# Substitutions in a minibinder against the CRM domain of maize CFM3

The target is the CRM domain of the chloroplastic/mitochondrial factor CFM3 from Zea mays.

Target sequence: ETITDEERFMFRKLGLRMKAFLLLGRRGVFDGTIENMHLHWKYRELVKILVKAKSFADVKRIALSLEAESGGILVSVDKVSKGYAIVVFRGKNYRRPSSLR

Starting minibinder: GELEKQIRRDEAAVRIVRREFGKDGYPGYAAGIAEELKELARAKAAGASDGALNKIKAKLKKKLLKLYKKVKKEADNPELPELVLAFIDVVAN

Predicted starting complex, target first:
């Protein structure tokens, strides 16, 4: 599943104005992170994750891992005042994975 | 060009508002907002004046503010009112 450039533009703009749902430190992605993304996706199609990291390269690695492990669609990675913001879209035909509690 | 991108963004906004608000409790509000967004896209495609576009944006903003007030009153989730404010900023301002 893909999103258009225009959808990505809109999702980025909307996502960046949302309150961050998760804060990730140096440890990055761990088991509870994916479950929490799917909990949020029950109610909102976009999730915003704040990451405090040293570099854009580190944050990009985390964002790609989130996309791959969650099954979502990475919308954007942006520098913000408190670190970096990652916005991930759940997908247009989202269904909660049966393997999640 | 730029006008075509704006039109496609308004069309994307229609799909987004229907998914975010149409399925789960606000279908009447979502339909009204979607109609204004479609009118805005059509007006841009027709070469409407800035004044005509601003009139449509004002109607759009009014409907989004009605949704905001409804959601703020009813929402268990504090993020939903903020999402509506974000939508106003992106499509109506």

All structures and effects on binding described here come from computational prediction, not from laboratory measurement.

## Helix 1 and the target's Arg44–Glu45 loop

The first trial, E20M/E82L, is probably disfavored by the calculation, and the starting sequence remains the working design. Binder Glu20, in helix 1, forms a salt bridge with target Arg44 and a hydrogen bond to the backbone of target Glu45, whose negative charge lies close to its own. Methionine exchanges these for packing against target Phe11, Leu14 and Glu45. Binder position 82 has no stable contact before or after, but neither substitution can be blamed alone.

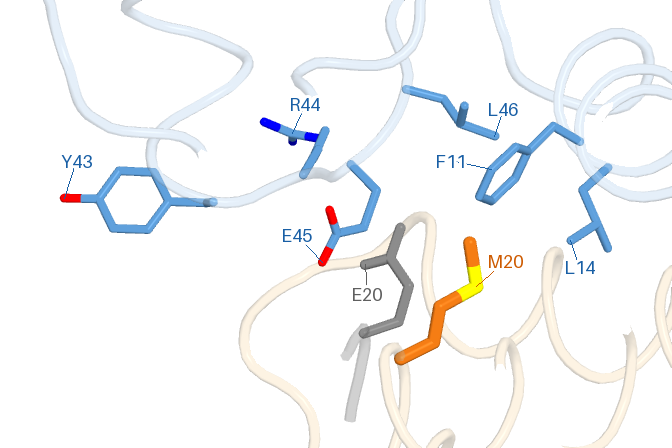
E20M among target Phe11, Leu14, Arg44 and Glu45, with the old side chain gray, the new one orange and target residues blue. Dashes in these pictures mark polar contacts in a single prediction; the text goes by what most predictions agree on, which may be fewer bonds.

The calculation is about neutral toward A12T/E20F/A75S/L85F, which is not kept. Binder Phe20 lies against target Phe11, Leu14, Glu45 and Leu46, and binder Thr12 reaches target Glu6 as well as Glu7; the other substitutions make little or no contact. The added packing may be offset by the loss of salt bridges from binder Glu20 and Arg15.

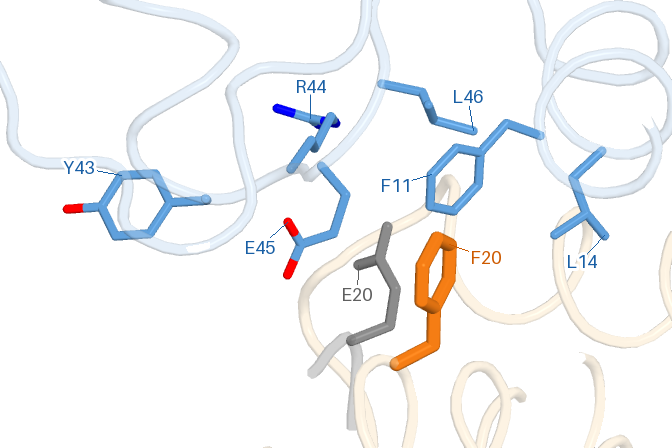
E20F beside target Phe11, Leu14, Glu45 and Leu46.

A12F/E20Q/L85D/A86E is strongly disfavored, and no reliable binding pose emerges. Binder Ala12 and Ala86 originally rest against target Glu7 and Arg17, respectively. Larger side chains may crowd these sites, while glutamine removes the charge that pairs with target Arg44, but the effects cannot be separated.

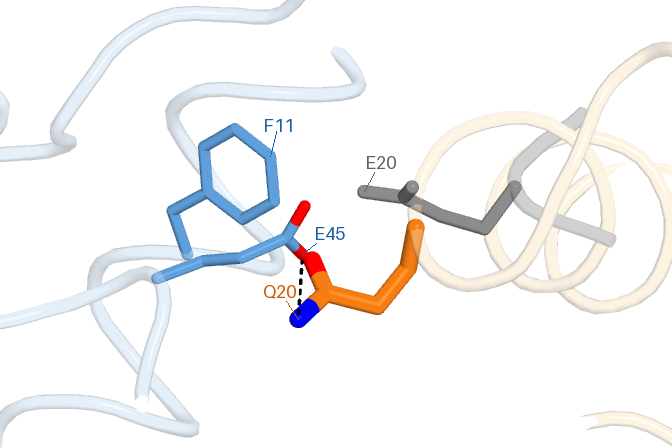
E20Q near target Phe11 and Glu45, with the old binder superposed on the new pose.

R9E/R19E/E20I/D89E is also heavily disfavored, leaving the binder's placement uncertain. In the working design, binder Arg9 lies along target Glu6, Phe9 and Met10, and binder Arg19 pairs with target Glu45. Reversing both charges would set acids against acids, a plausible cost alongside the changes to the salt-bridging binder residues Glu20 and Asp89.

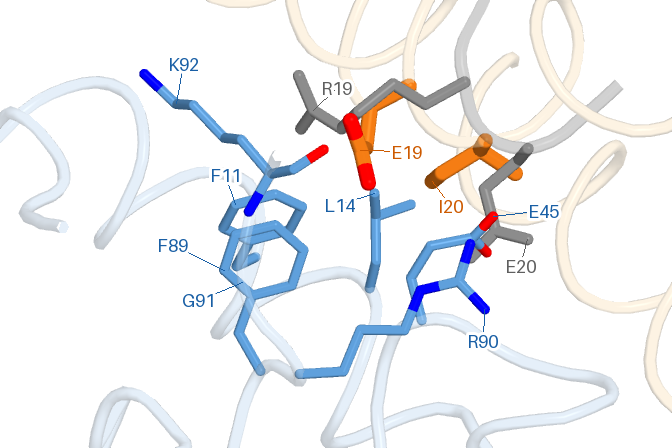
R19E and E20I with target Phe11, Leu14, Glu45 and Phe89 to Lys92.

## Helix 2 and the charged side chains of the binding face

A31N/A34E/E35R makes essentially no difference to the calculation and is set aside. These helix 2 positions form no lasting target contact in either version. Elsewhere, binder Leu83 and Ala86 gain packing against target Leu14, while some contacts with target Arg44 and Glu45 disappear.

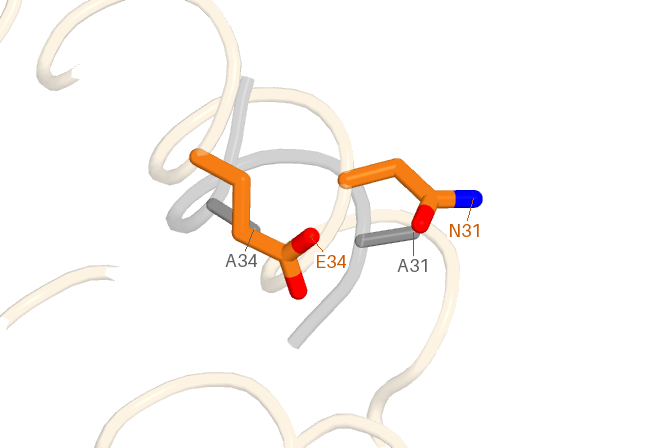
A31N and A34E, with no target residue near enough to show.

The calculation disfavors R19E/D89E. Binder Glu19 finds a salt bridge with target Arg90, but now presents a like charge to target Glu45, the arginine's former partner. In helix 4, binder Glu89 still touches target Arg17 without the salt bridge that aspartate makes. Either lost pairing could matter, and new contacts, including one from binder Arg15 to target Glu45, apparently do not compensate.

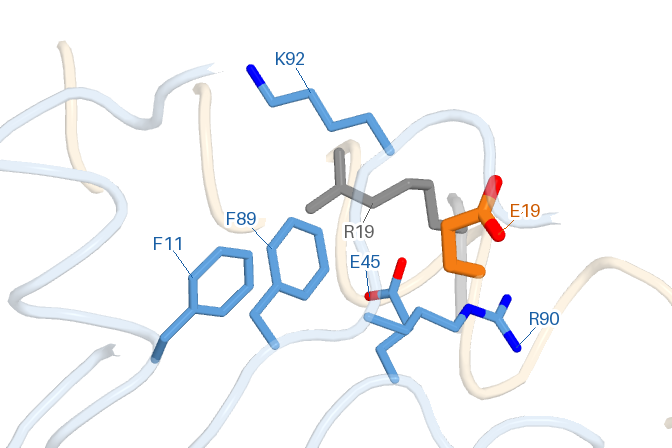
R19E amid target Glu45, Phe89, Arg90 and Lys92.

R8H/R19D is likewise disfavored. Binder His8 stays against target Glu6 but loses the salt bridge, as expected of a shorter, largely neutral side chain. Binder Asp19 replaces attraction to target Glu45 with a nearby like charge. Both changes suggest a poorer match to these acidic sites.

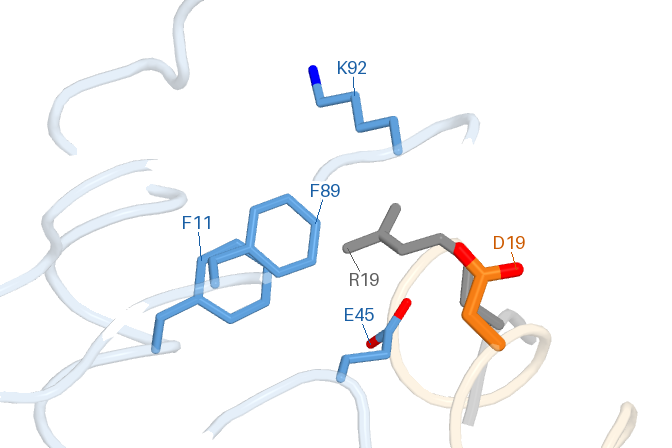
R19D beside target Phe11, Glu45, Phe89 and Lys92.

The next trial, R8K/R19K, is disfavored by the calculation as well. The binder's new lysines still touch target Glu6 and Glu45, respectively, yet neither retains the salt bridge. Positive charge alone therefore seems insufficient at one or both sites. Arginine's longer reach and its flat guanidinium group, which can donate several hydrogen bonds, may suit these carboxylates better.

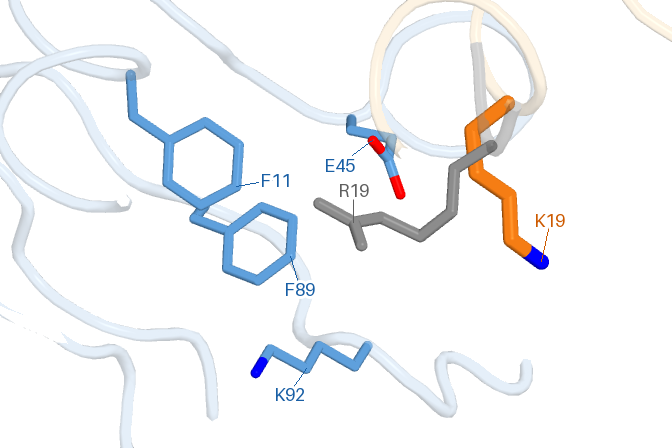
R19K with target Phe11, Glu45, Phe89 and Lys92.

D10E/A12T/R19Y is disfavored by a wide margin and yields no dependable complex. Binder Asp10 has no stable target contact, and A12T has already appeared in a neutral combination. Suspicion thus falls on binder Tyr19, which cannot form a salt bridge with target Glu45, although the trial does not isolate it.

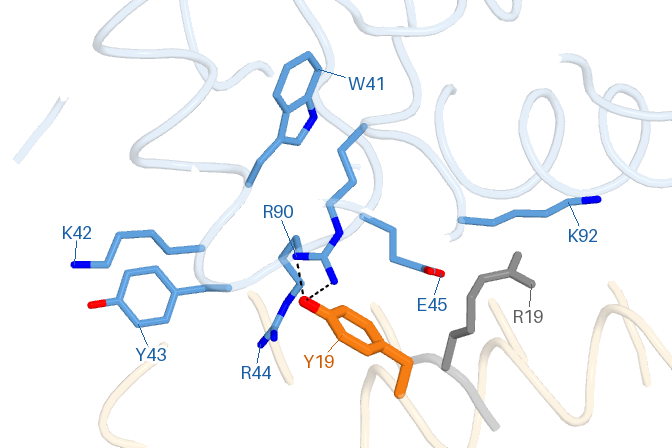
R19Y with target Trp41 to Glu45, Arg90 and Lys92.

E20M/K44R is slightly favored by the calculation and becomes the working design. Binder Met20 gives up glutamate's polar contacts to lie against target Leu14, removing a negative charge from beside target Glu45. Binder Arg19 also gains packing against target Phe89. The binder's own Arg44, in helix 2, has no persistent contact. Since E20M also occurs in the probably disfavored first trial, this exchange of polar for nonpolar contact looks finely balanced and dependent on the accompanying substitution.

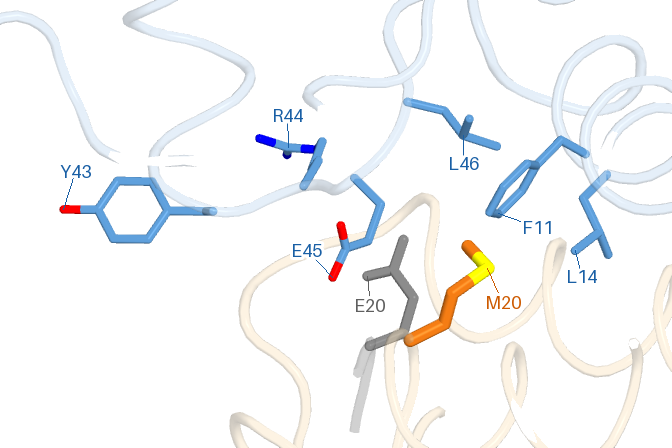
E20M near target Phe11, Leu14, Arg44 and Glu45.

## The supporting scaffold and the face formed by helices 1 and 4

The calculation favors D24N/G32Q/K66P/A92V, and all four substitutions are carried forward. They are spread over the four helices, and none steadily touches the target. Nevertheless, binder Met20 now reaches target Glu45 and binder Pro78 settles against target Met18 and Arg44, while binder Glu79 loses a salt bridge to that arginine. Proline tends to disrupt helices, so binder Pro66 might adjust the bundle, but the contacts do not establish a cause.

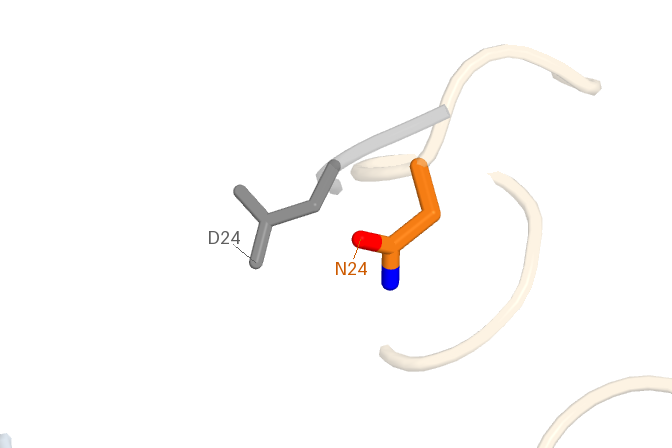
D24N, with no target residue within drawing distance.

Against this working design, A12H/E82D/L83V/L85E is strongly disfavored, with no trustworthy pose. Before substitution, binder Glu82 forms a salt bridge with target Arg17, binder Leu85 rests on the same arginine, and binder Leu83 covers target Leu14. Aspartate and valine preserve chemical character but may fall short of their partners. Histidine may also be too bulky where binder Ala12 meets target Glu6 and Glu7.

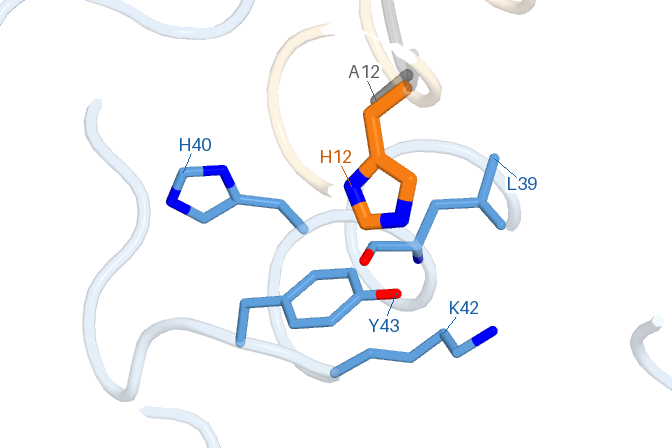
A12H with target Leu39, His40, Lys42 and Tyr43, the old binder overlaid on the new pose.

R9N/R19V/L85Y is sharply disfavored too, and the binder cannot be placed with confidence. By now binder Arg19 pairs with target Glu45, lies against target Phe89 and Lys92, and hydrogen-bonds to the target backbone at Gly91 and Lys92. Valine has neither the reach nor the polar groups for this role. Altering the binder residues that meet target Phe9 and Arg17 may add to the cost.

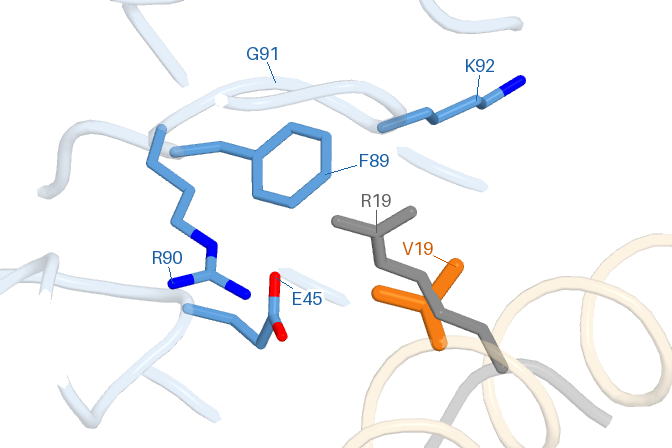
R19V with target Glu45 and Phe89 to Lys92.

The calculation strongly disfavors N77E/P78I/E79W/L83V, around the start of helix 4. Binder Glu77 gains a salt bridge with target Arg44, and binder Val83 still touches target Leu14. However, binder Ile78 loses proline's packing against target Met18 and Arg44. Binder Trp79 retains contact with those residues but lacks glutamate's hydrogen bonds to the target backbone at Glu45 and Leu46. The new ion pair seems a poor replacement for this close fit.

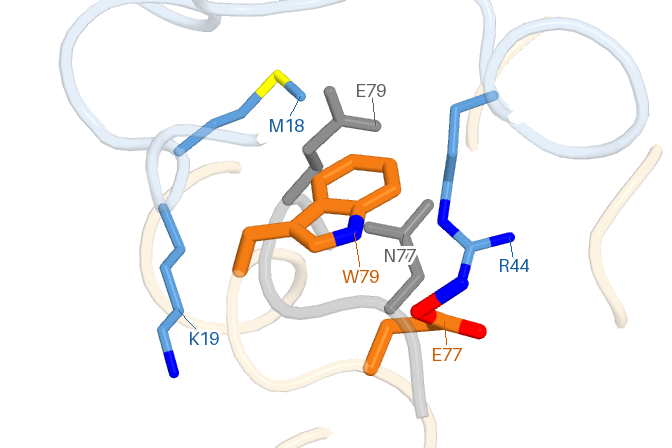
E79W and N77E beside target Met18, Lys19 and Arg44, with the old binder superposed on the new pose.

## Positions outside the contact surface

D10E/E11Q/R44K leaves the calculated result about unchanged and is not adopted. None of these binder positions engages the target steadily, and the only contact lost is packing between binder Arg15 and target Glu7. The return to lysine suggests that arginine at binder position 44 is not essential in this setting.

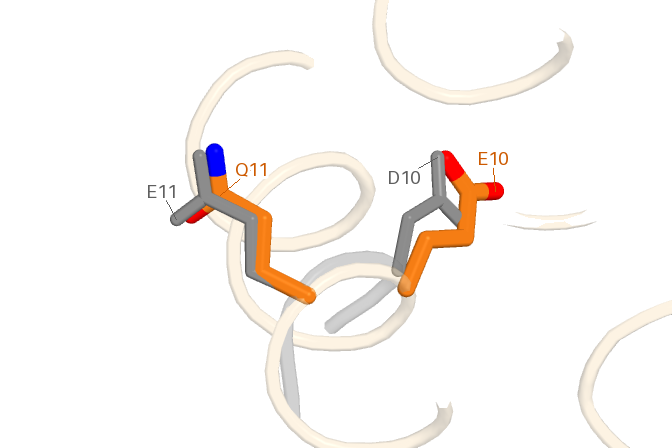
D10E and E11Q, with no target residue close enough to appear.

G1S/A31N/L67Q is favored by the calculation and enters the working design. The substitutions lie at the amino terminus and in helices 2 and 3, all without stable target contacts. New packing appears elsewhere, joining binder Ala13, Ile16 and Ala86 to target Met10, Glu7 and Lys13, respectively. An indirect change in how the helices sit is plausible, though no single substitution can be credited.

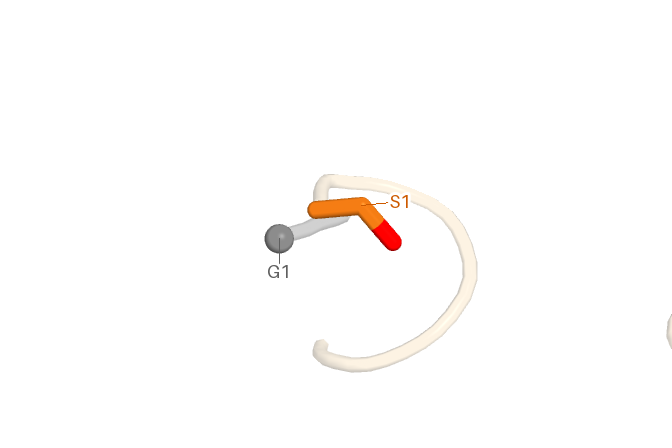
G1S, with no target residue in range of the view.

## The edges of the interface at target Glu6 and Arg44

R8N/N77Y/L85Q is heavily disfavored and gives no credible pose. Asparagine cannot reproduce the salt bridge from binder Arg8 to target Glu6, consistent with the other disfavored trials that replace this arginine. The trial also makes binder position 85 polar where it meets target Arg17, and enlarges binder Asn77, which only grazes target Tyr43 and Arg44, so the cause remains open.

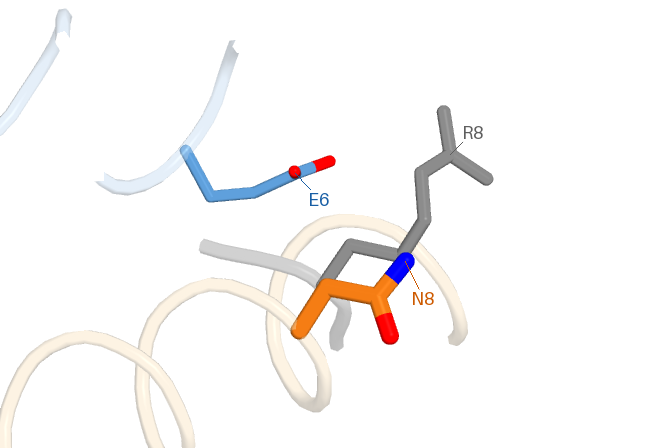
R8N beside target Glu6.

D76Q/E79Y is strongly disfavored by the calculation. Binder Asp76, in a loop, has only a marginal contact with target Arg44 to lose. Binder Tyr79 lies against target Met18, Lys19 and Arg44 but, like tryptophan, forfeits the hydrogen bonds to the target backbone at Glu45 and Leu46. In both trials binder Arg19 also loses contact with target Phe89 and Gly91, suggesting that binder Glu79 helps position the wider interface.

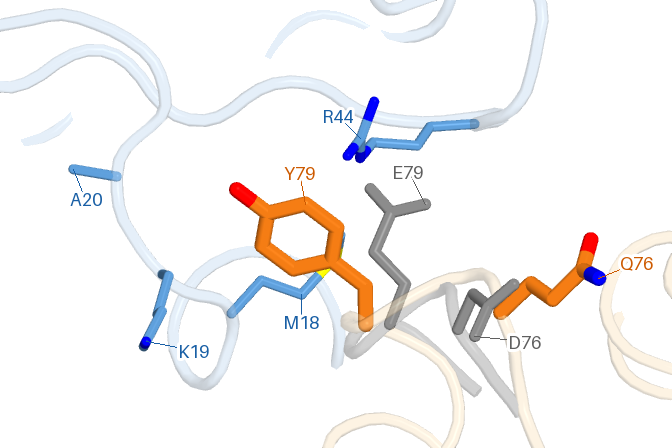
E79Y and D76Q near target Met18, Lys19, Ala20 and Arg44, with the old binder overlaid on the new pose.

## The interface as a whole

The best design overall carries G1S/E20M/D24N/A31N/G32Q/K44R/K66P/L67Q/A92V. The calculation favors it strongly over the start and predicts its interface with confidence.

Final sequence: SELEKQIRRDEAAVRIVRRMFGKNGYPGYANQIAEELKELARARAAGASDGALNKIKAKLKKKLLPQYKKVKKEADNPELPELVLAFIDVVVN

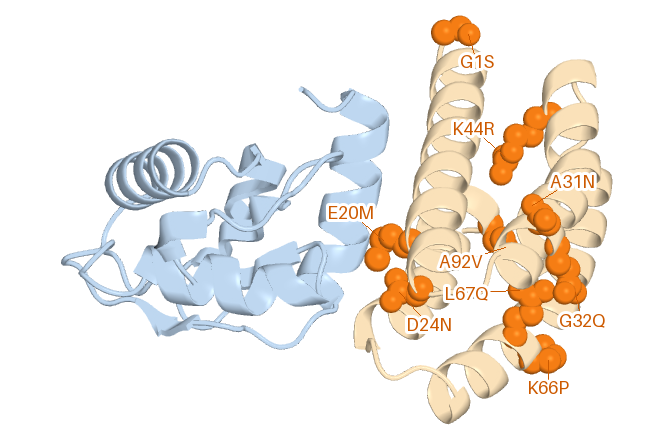
The final complex, with the target pale blue, the binder pale orange and side chains that differ from the start as orange spheres.

The predictions favor a binder that covers the target's nonpolar helical surface and surrounds it with well-placed polar groups. Binder Ala13, Ile16, Met20, Leu83, Ala86, Phe87 and Val90 together cover target Phe9, Met10, Phe11 and Leu14. On binder helix 1, Arg8, Arg15 and Arg19 pair with target Glu6, Glu7 and Glu45, with Arg19 also bonding to the target backbone. On binder helix 4, Pro78 fits against target Met18 and Arg44, Glu79 bonds to the backbone of target Glu45 and Leu46, and the acids Glu82 and Asp89 pair with target Arg17 and Lys13.

The calculation most consistently favors keeping arginine at binder positions 8 and 19 and glutamate at 79, while position 20 can accommodate a hydrophobic side chain. It disfavors combinations that replace those arginines, even with lysine, put an aromatic ring at 12 or 79, or shorten Leu83. Because substitutions always come in groups, these preferences are inferences. The clearest predicted gains come from leaving the contact residues intact and varying the scaffold that supports them.